Reviewing minibinder variants against a bacterial DNA repair methyltransferase

The binder covers a surface of bacterial methylated-DNA--[protein]-cysteine S-methyltransferase where helices and loops present arginines among small hydrophobic patches. Every structure and outcome here reflects a computed view of the interface, with nothing measured in a lab.

Target sequence: MEVEMGRRVSMERRKGMSSIRFATARTDLGWILVAGTERGICAIALGDSRKALVDLFKVRFVGAEHREGDPESVRRLRRVTEWIMSPRHDLDLALDIRGTAFQRRVWKELRRIPAGETASYGEVARRIGKPGASRAVARACATNLLALAVPCHRVVRSDGDPGGYRWGVERKRALLEREAGGKDVVP

Starting binder, 67 residues: MTEEERAKEVLKPIQEEALRAIERDDFPEELIFRMEEAARENSDAAKRSGALDLELLKRFFRDVYGQ

A model of the two together, with the target as the first chain:
């Protein structure tokens, strides 16, 4: 009899043990890492070092198993890298957005900023109903798990200064320039 | 003060704050940012010195992002 009983409830409590699949590639903006679950892309990061990107990804998602290079990860990576080259259309991939309630509230507002446009940190704070929270908004931008798809590069200081960008201010400028050029390309 | 002792002094308050956040299940944005910076910058030296508690770091991010 022993069984075994019945400890199915405890197995269900281990929800953080899912597999996260990822792939990396070099682009003209440096290294990129794209990771996802069965629900969608959960991380996109840019940087100068593949190792640094993989290390950070594994720390952020330490409760999951990580698998590199499966066909789905490669497909997602190709779609994101193709988008970087021509950001004139929406990145049409499912997202698995993780984060605190506050982070997700900020990130939702960022996704409403169209390519070729920007918003200030204070404007975002006002849109989420917290007009004094521009510093917290900046921190949520800096901890954005999903570069590009959650377009924190479109958030700038009120005086137009691009401000910081987790993956480097030069990449932020390049993305903004590409998005502005795409806006003006077709009459 | 040695470089190891300096790292411990810098990282100790952040990690104490992280433990309290885990206990209360309440993760301020500034703390998340500082822990991510520690994880990103916690290269070999801080790990080897013991200044950054890797098990705490894993527990912190599991609670923030792994749910």
């Amino acid at each position: 009899m022993e069984v075994e009983m019945g400890r199915r409830v405890s197995m269900e409590r281990r929800k953080g043990m899912s597999s996260i699949r990822f792939a990396t590639a070099r682009t003209d903006l440096g290294w990129i890492l794209v990771a996802g679950t069965e629900r969608g892309i959960c991380a996109i990061a840019l940087g100068d070092s593949r190792k640094a990107l993989v290390d950070l990804f594994k720390v952020r998602f330490v409760g999951a198993e990580h698998r590199e290079g499966d066909p789905e990860s490669v497909r997602r990576l190709r779609r994101v890298t193709e988008w970087i080259m021509s950001p004139r259309h929406d990145l049409d991939l499912a997202l698995d957005i993780r984060g605190t309630a506050f982070q997700r509230r900020v990130w939702k507002e960022l996704r409403r900023i169209p390519a070729g446009e920007t918003a200030s940190y204070g404007e975002v704070a006002r849109r989420i109903g917290k007009p004094g929270a521009s510093r917290a908004v900046a921190r949520a931008c800096a901890t954005n798990l999903l570069a590009l798809a959650v377009p924190c590069h479109r958030v700038v200081r009120s005086d137009g200064d691009p401000g910081g960008y987790r993956w480097g201010v030069e990449r932020k400028r390049a993305l903004l320039e590409r998005e502005a050029g795409g806006k003006d390309v077709v009459p | 003060m040695t470089e190891e002792e300096r790292a411990k002094e810098v990282l100790k308050p952040i990690q104490e704050e992280a433990l309290r956040a885990i206990e209360r299940d309440d993760f301020p944005e500034e703390l998340i940012f500082r822990m991510e910076e520690a994880a990103r910058e916690n290269s070999d030296a801080a790990k080897r010195s013991g200044a950054l508690d890797l098990e705490l770091l894993k527990r912190f991010f599991r609670d923030v992002y792994g749910q």

At the start, the binder's second helix forms salt bridges from E30 to target R139 and from E36 to target R60 and R166. Its third helix lays F61 against target V59 and R60, and Y65 against target R60, G99 and L145. All changes are to the binder, and each variant is compared with the baseline, the best design so far.

1. Under the E30->W variant, interaction with the target is predicted to be strongly disfavoured. E30 pairs with target R139, and with tryptophan in its place the binder has no reliable placement. Trading a complementary charge for a bulky neutral ring is the likely cause.

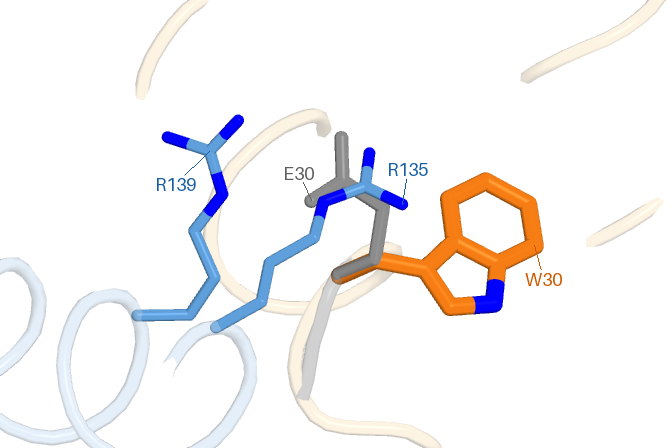
E30->W laid onto the earlier pose, with the old side chain gray, the new one orange, and target R135 and R139 blue. Only one of the repeated predictions is pictured each time, with dashes for its possible hydrogen bonds; the text counts only contacts that most of the models share.

2. The takeaway for E29->G with L57->M is that predicted binding deteriorates sharply. In the baseline, E29 hydrogen-bonds to target T100 and rests on F102, while binder L57 grazes target V59. The variant cannot be positioned with confidence. Glycine removes a side chain and may loosen the second helix, but its effect cannot be separated from the methionine's.

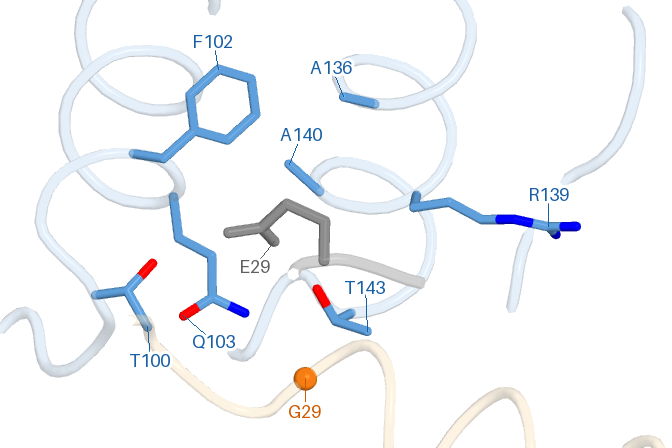
E29->G overlaid on the earlier pose, with target residues including T100, F102 and R139.

3. The S43->L change greatly helps predicted binding and enters the baseline. Serine, on the second helix, has no lasting contact, whereas leucine just reaches target V59. That hydrophobic touch seems too small to explain the gain alone, and the modelled interface also shifts: binder E29 now sits on target A142, and binder R40 lies against target D55 and L56.

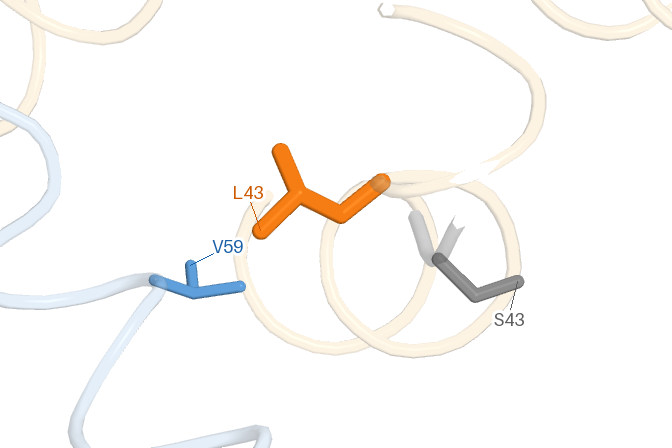
S43->L beside target V59, with the old binder laid onto the new pose.

4. Following E29->L and R40->A, the target is expected to be bound better than by the baseline, and both changes are kept. L29 retains the contact with target A142 and adds R139, whose long carbon stem can suit leucine. A40 still meets target D55 and L56, so a long cationic side chain appears unnecessary there. Elsewhere, binder L57 gains target V62, and target R60 gains binder F61 while losing Y65. Neither change can be credited alone.

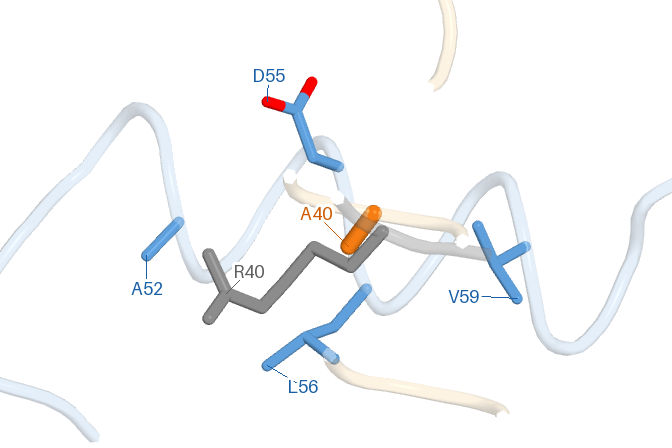
R40->A with target A52, D55, L56 and V59.

5. Basically, P28->T with K58->Q moves predicted binding almost nowhere, and the baseline stands. Loop position 28 only brushes target R139 with either residue. On the third helix, glutamine touches target V62 and G63 more lightly than lysine does, suggesting that close packing here is not essential.

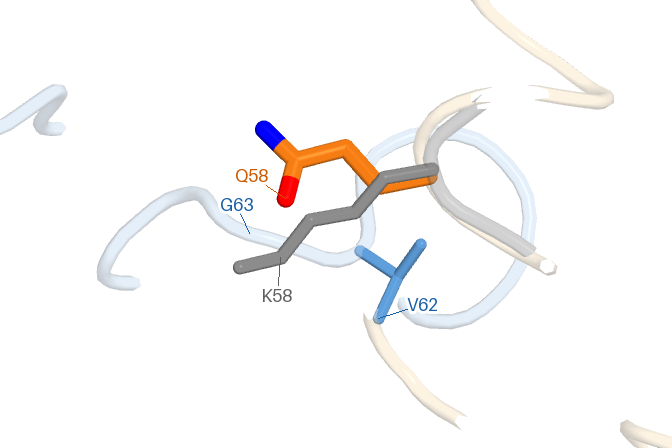
K58->Q next to target V62 and G63.

6. Once F27->D and F33->L are made, binding is expected to fall far below the baseline. The backbone hydrogen bond from loop residue F27 to target R139 gives way to a salt bridge, while position 33 loses its light touch on target A142. Farther off, binder L57, K58 and Q67 lose contacts with target V62, G63 and R60, respectively. The new charge pair may come at the cost of seating the third helix.

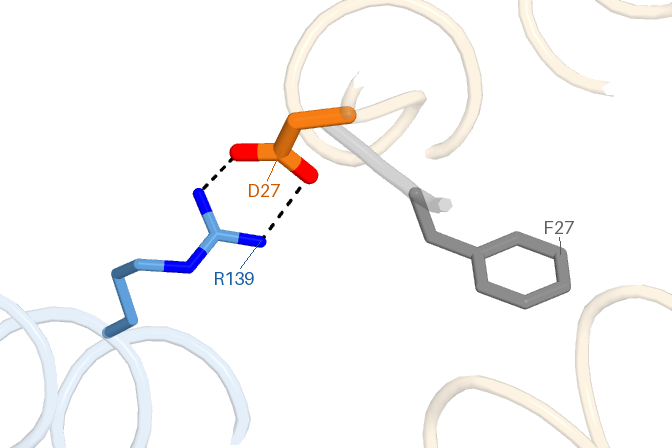
F27->D beside target R139.

7. Under the Y65->V variant, the modelled interaction is heavily disfavoured. Y65, at the end of the third helix, lies against target T143 and L145, hydrogen-bonds to R166 and shares a backbone hydrogen bond with G99. With valine, no dependable binding arrangement emerges, plausibly because it lacks both the ring's reach and the hydroxyl.

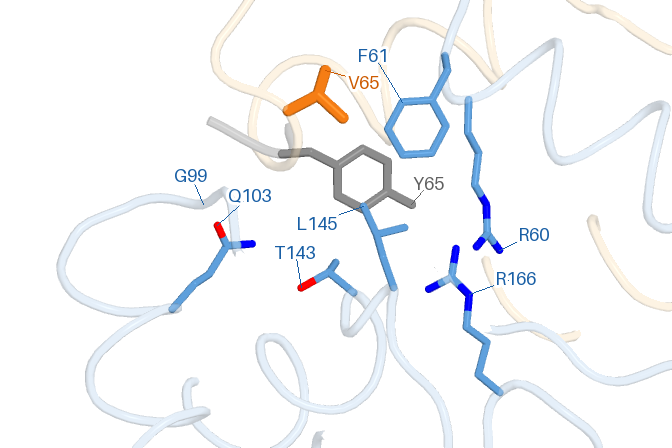
Y65->V among target residues including G99, T143, L145 and R166.

8. For E36->I with G66->Q, the takeaway is a steep drop in predicted binding. E36 forms salt bridges with target R60 and R166, and binder G66, in the tail, skims target G99, T100 and Q103. The variant's placement is uncertain. Isoleucine cannot balance the arginines, and glutamine may crowd the tail, so either could be responsible.

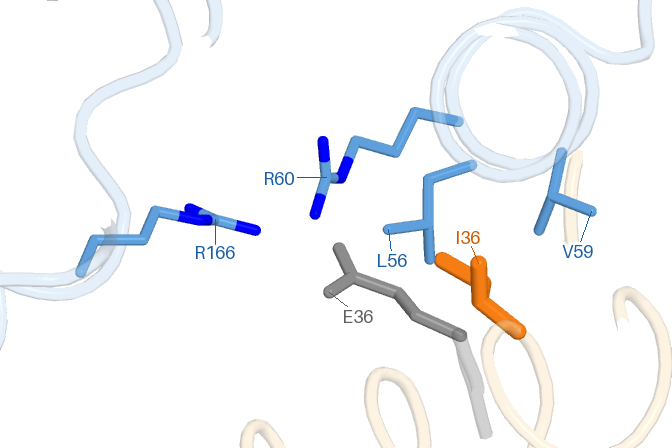
E36->I laid onto the earlier pose, with target L56, V59, R60 and R166.

9. The L43->F and Y65->Q changes badly hurt computed binding. F43 keeps target V59 and adds target K58. Q65 makes hydrogen bonds to target R60, R98 and T100 but gives up tyrosine's contacts with T143, L145 and R166, and binder Q67 loses its bond to the target R60 backbone. The new polar contacts seem a poor substitute for the ring, although F43 may share the blame.

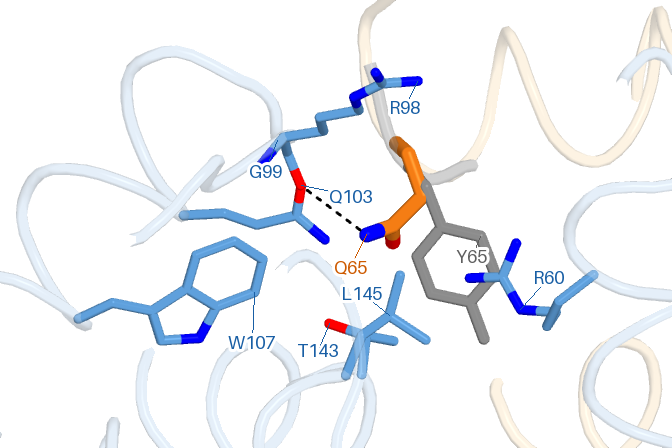
Y65->Q with target residues including R60, R98, T143 and L145.

10. Following K58->D and V64->R, the target is predicted to be bound far worse than by the baseline. The shorter D58 keeps target G63 but loses V62. Position 64, also on the third helix, loses its backbone hydrogen bond to target Q103, and arginine finds no stable partner. Since any such residue could offer that bond, its loss suggests a local shift.

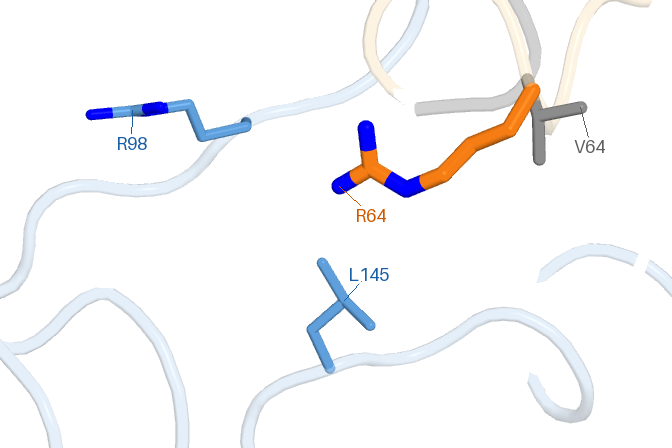
V64->R with target R98 and L145.

11. Basically, L57->E with V64->A pushes predicted binding steeply downward. Leucine sits against target V62, which glutamate hardly reaches, and a carboxylate is probably a poor match for that nonpolar spot. A64 only grazes target Q103 and T143, without the earlier backbone bond. Binder Y65 also loses its bond to target G99, and binder L29 leaves target R139.

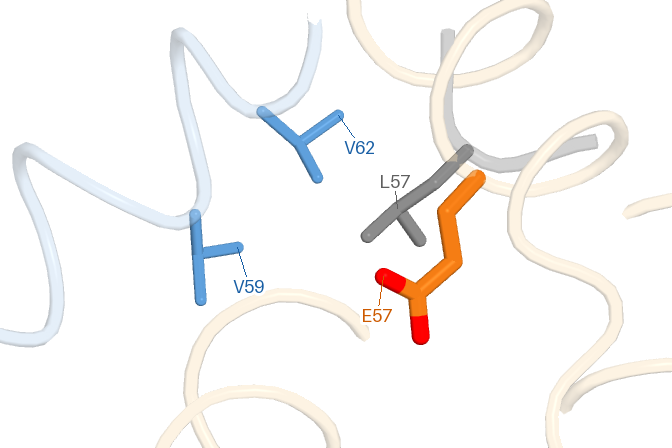
L57->E near target V59 and V62.

12. Once A39->V and F61->V are made, binding is expected to increase relative to the baseline, and both are carried forward. V39 offers a larger hydrophobic group to the same target V59. V61 only skims target V59, R60 and V62, where phenylalanine presses on V59 and R60. Binder E36 and L57 now also meet target V59, so redistributing bulk may let the helices settle around it. The separate contributions are unknown.

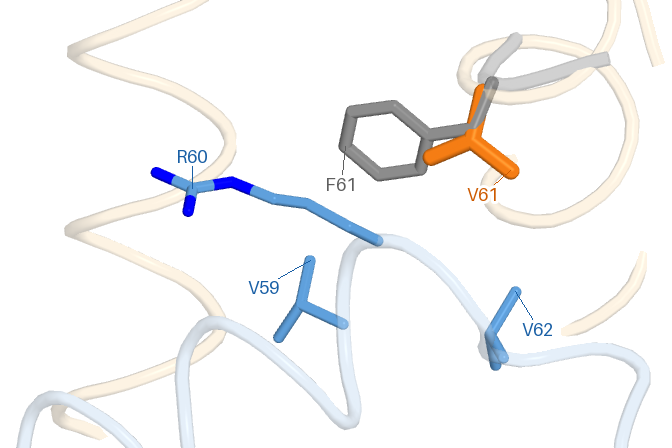
F61->V with target V59, R60 and V62.

13. Under the F27->I and F33->L variant, the predicted interaction is essentially unaffected, and neither change is kept. I27 preserves the backbone bond to target R139, and L33 rests on target R166, while binder E36 loses target V59 and binder Q67 loses its bond to target R60. Leucine's tolerance here points toward the aspartate as the problem in variant 6, though the baselines differ.

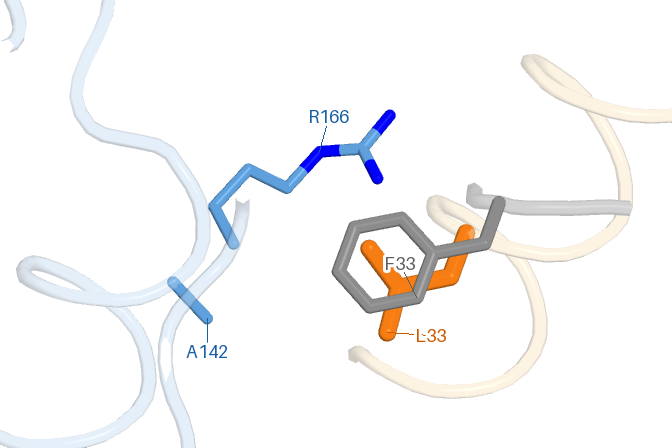
F33->L with target A142 and R166.

14. The takeaway for D63->L is that computed binding holds steady, so the baseline remains. Either side chain at this third-helix position makes only glancing contact with target T100. Packing is gained and lost elsewhere, but the position seems too peripheral for its charge to matter much.

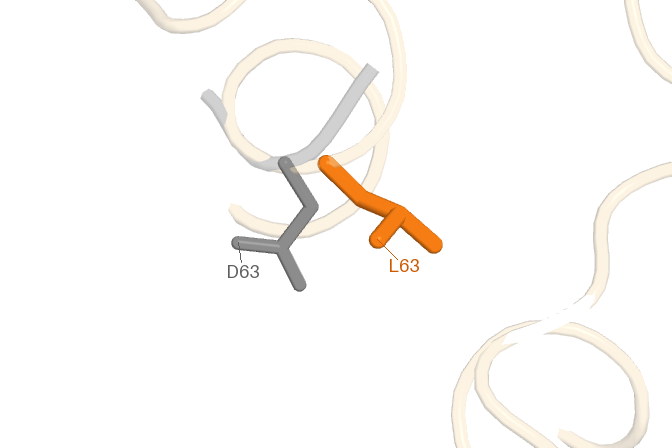
D63->L, with no target residue near enough to draw.

15. The F33->Y and Y65->N changes severely hurt predicted binding. Y33 adds a hydrogen bond to the backbone of target A142. N65, however, only brushes the site that tyrosine fills, losing close packing on target R60, T143 and L145 and the bonds to G99 and R166. Binder L29 and Q67 lose contacts too. The missing ring at 65 is the likelier cause.

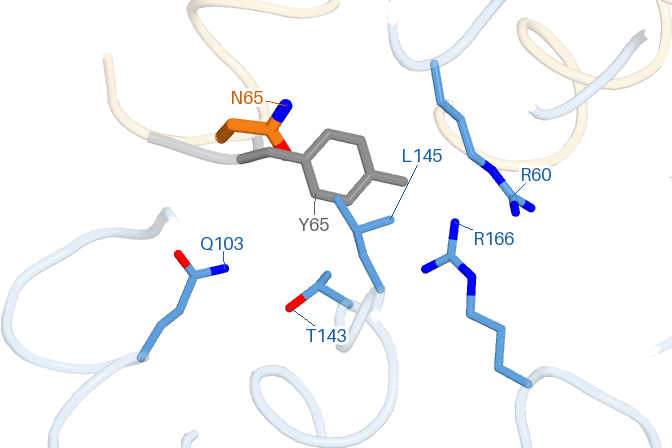
Y65->N with target R60, Q103, T143, L145 and R166.

16. Following L43->S and Y65->V, the target is expected to be held far more weakly than by the baseline. L43 by now lightly touches target D55 and K58, while Y65 keeps its network around target T143, L145 and R166. The variant has no trustworthy placement, consistent with undoing the change in variant 3 and repeating that in variant 7.

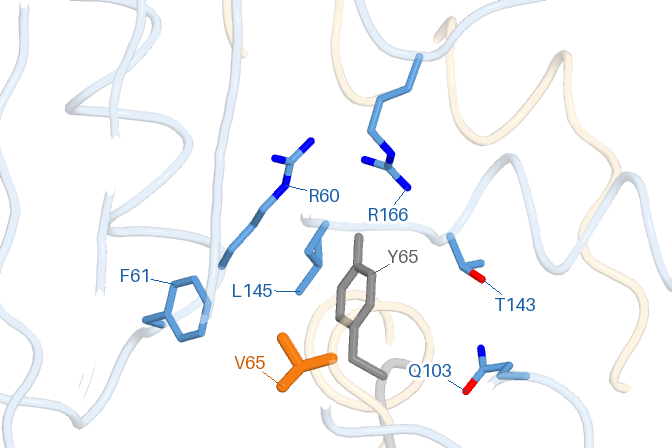
Y65->V amid target residues including R60, T143, L145 and R166.

17. Basically, F27->I alone leaves predicted binding about where it is, and it is not adopted. The hydrogen bond to target R139 survives, as suits a bond made by the backbone, although binder L29 no longer lies against that arginine. An aromatic ring appears unnecessary at this loop position.

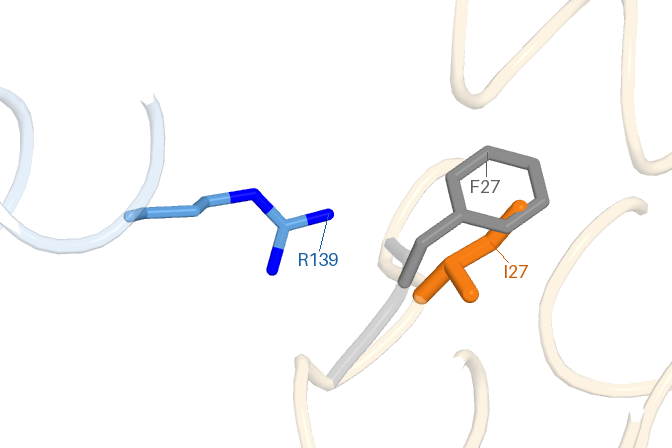
F27->I beside target R139.

18. Once L29->P and G66->D are made, binding is expected to decrease greatly relative to the baseline. P29 still meets target R139 and A142, so its contacts do not explain the fall, though proline may strain the helix. D66 retains only a faint touch on target T100, losing glycine's approach to R98, G99 and Q103, and binder Q67 loses its bond to target R60. The tail may need glycine's flexibility.

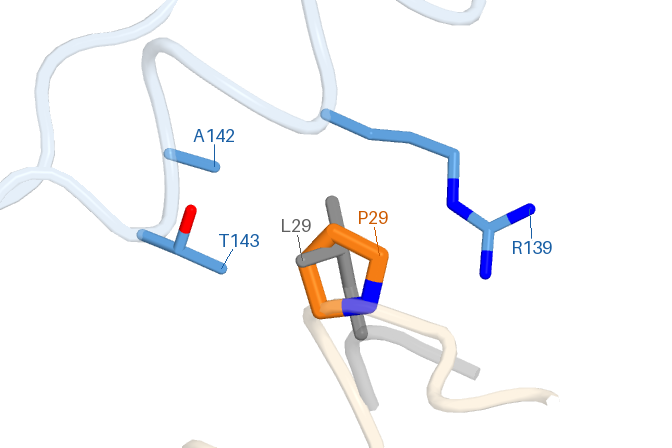
L29->P with target R139, A142 and T143.

The best design overall is variant 12, which carries E29->L, A39->V, R40->A, S43->L and F61->V. It is predicted to bind far better than the start, with a confidently modelled interface.

Final sequence: MTEEERAKEVLKPIQEEALRAIERDDFPLELIFRMEEAVAENLDAAKRSGALDLELLKRFVRDVYGQ

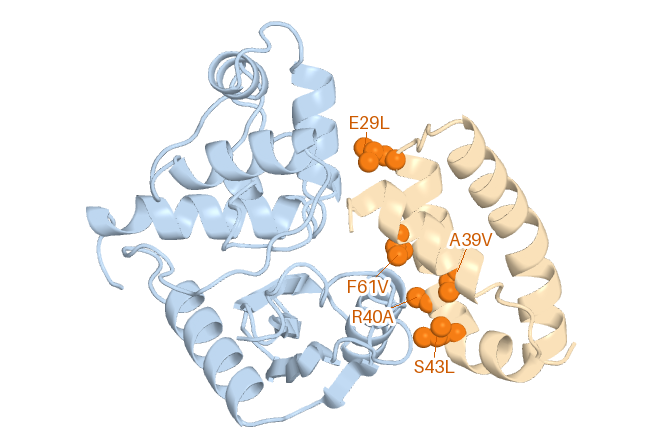
The final complex, with the target pale blue, the binder pale orange and side chains that differ from the start as orange spheres.

The predictions favour tyrosine at binder position 65, lying against target R60, T143 and L145 and bonding to G99 and R166. Every variant that replaces it fares far worse, although only valine is tested alone. They also favour glutamate at 30, which starts out paired with target R139, and, on less direct evidence, at 36, between target R60 and R166.

Around target L56, V59 and V62, the preferred binder surface is aliphatic: V39, A40, L43, L57 and V61, with L43 the only gain traced to a single change. Leucine also suits position 29, against target R139 and A142. Binder positions 27, 64 and 67 supply hydrogen bonds worth preserving, while 28 and 63 appear tolerant.

The predictions argue against glycine or proline at 29, acidic residues at 27, 57 or 58, and replacing V64 or G66, though each of these cautions comes from paired changes. They also show no benefit from a new salt bridge or hydrogen bond when it comes with lost packing along the binder's third helix.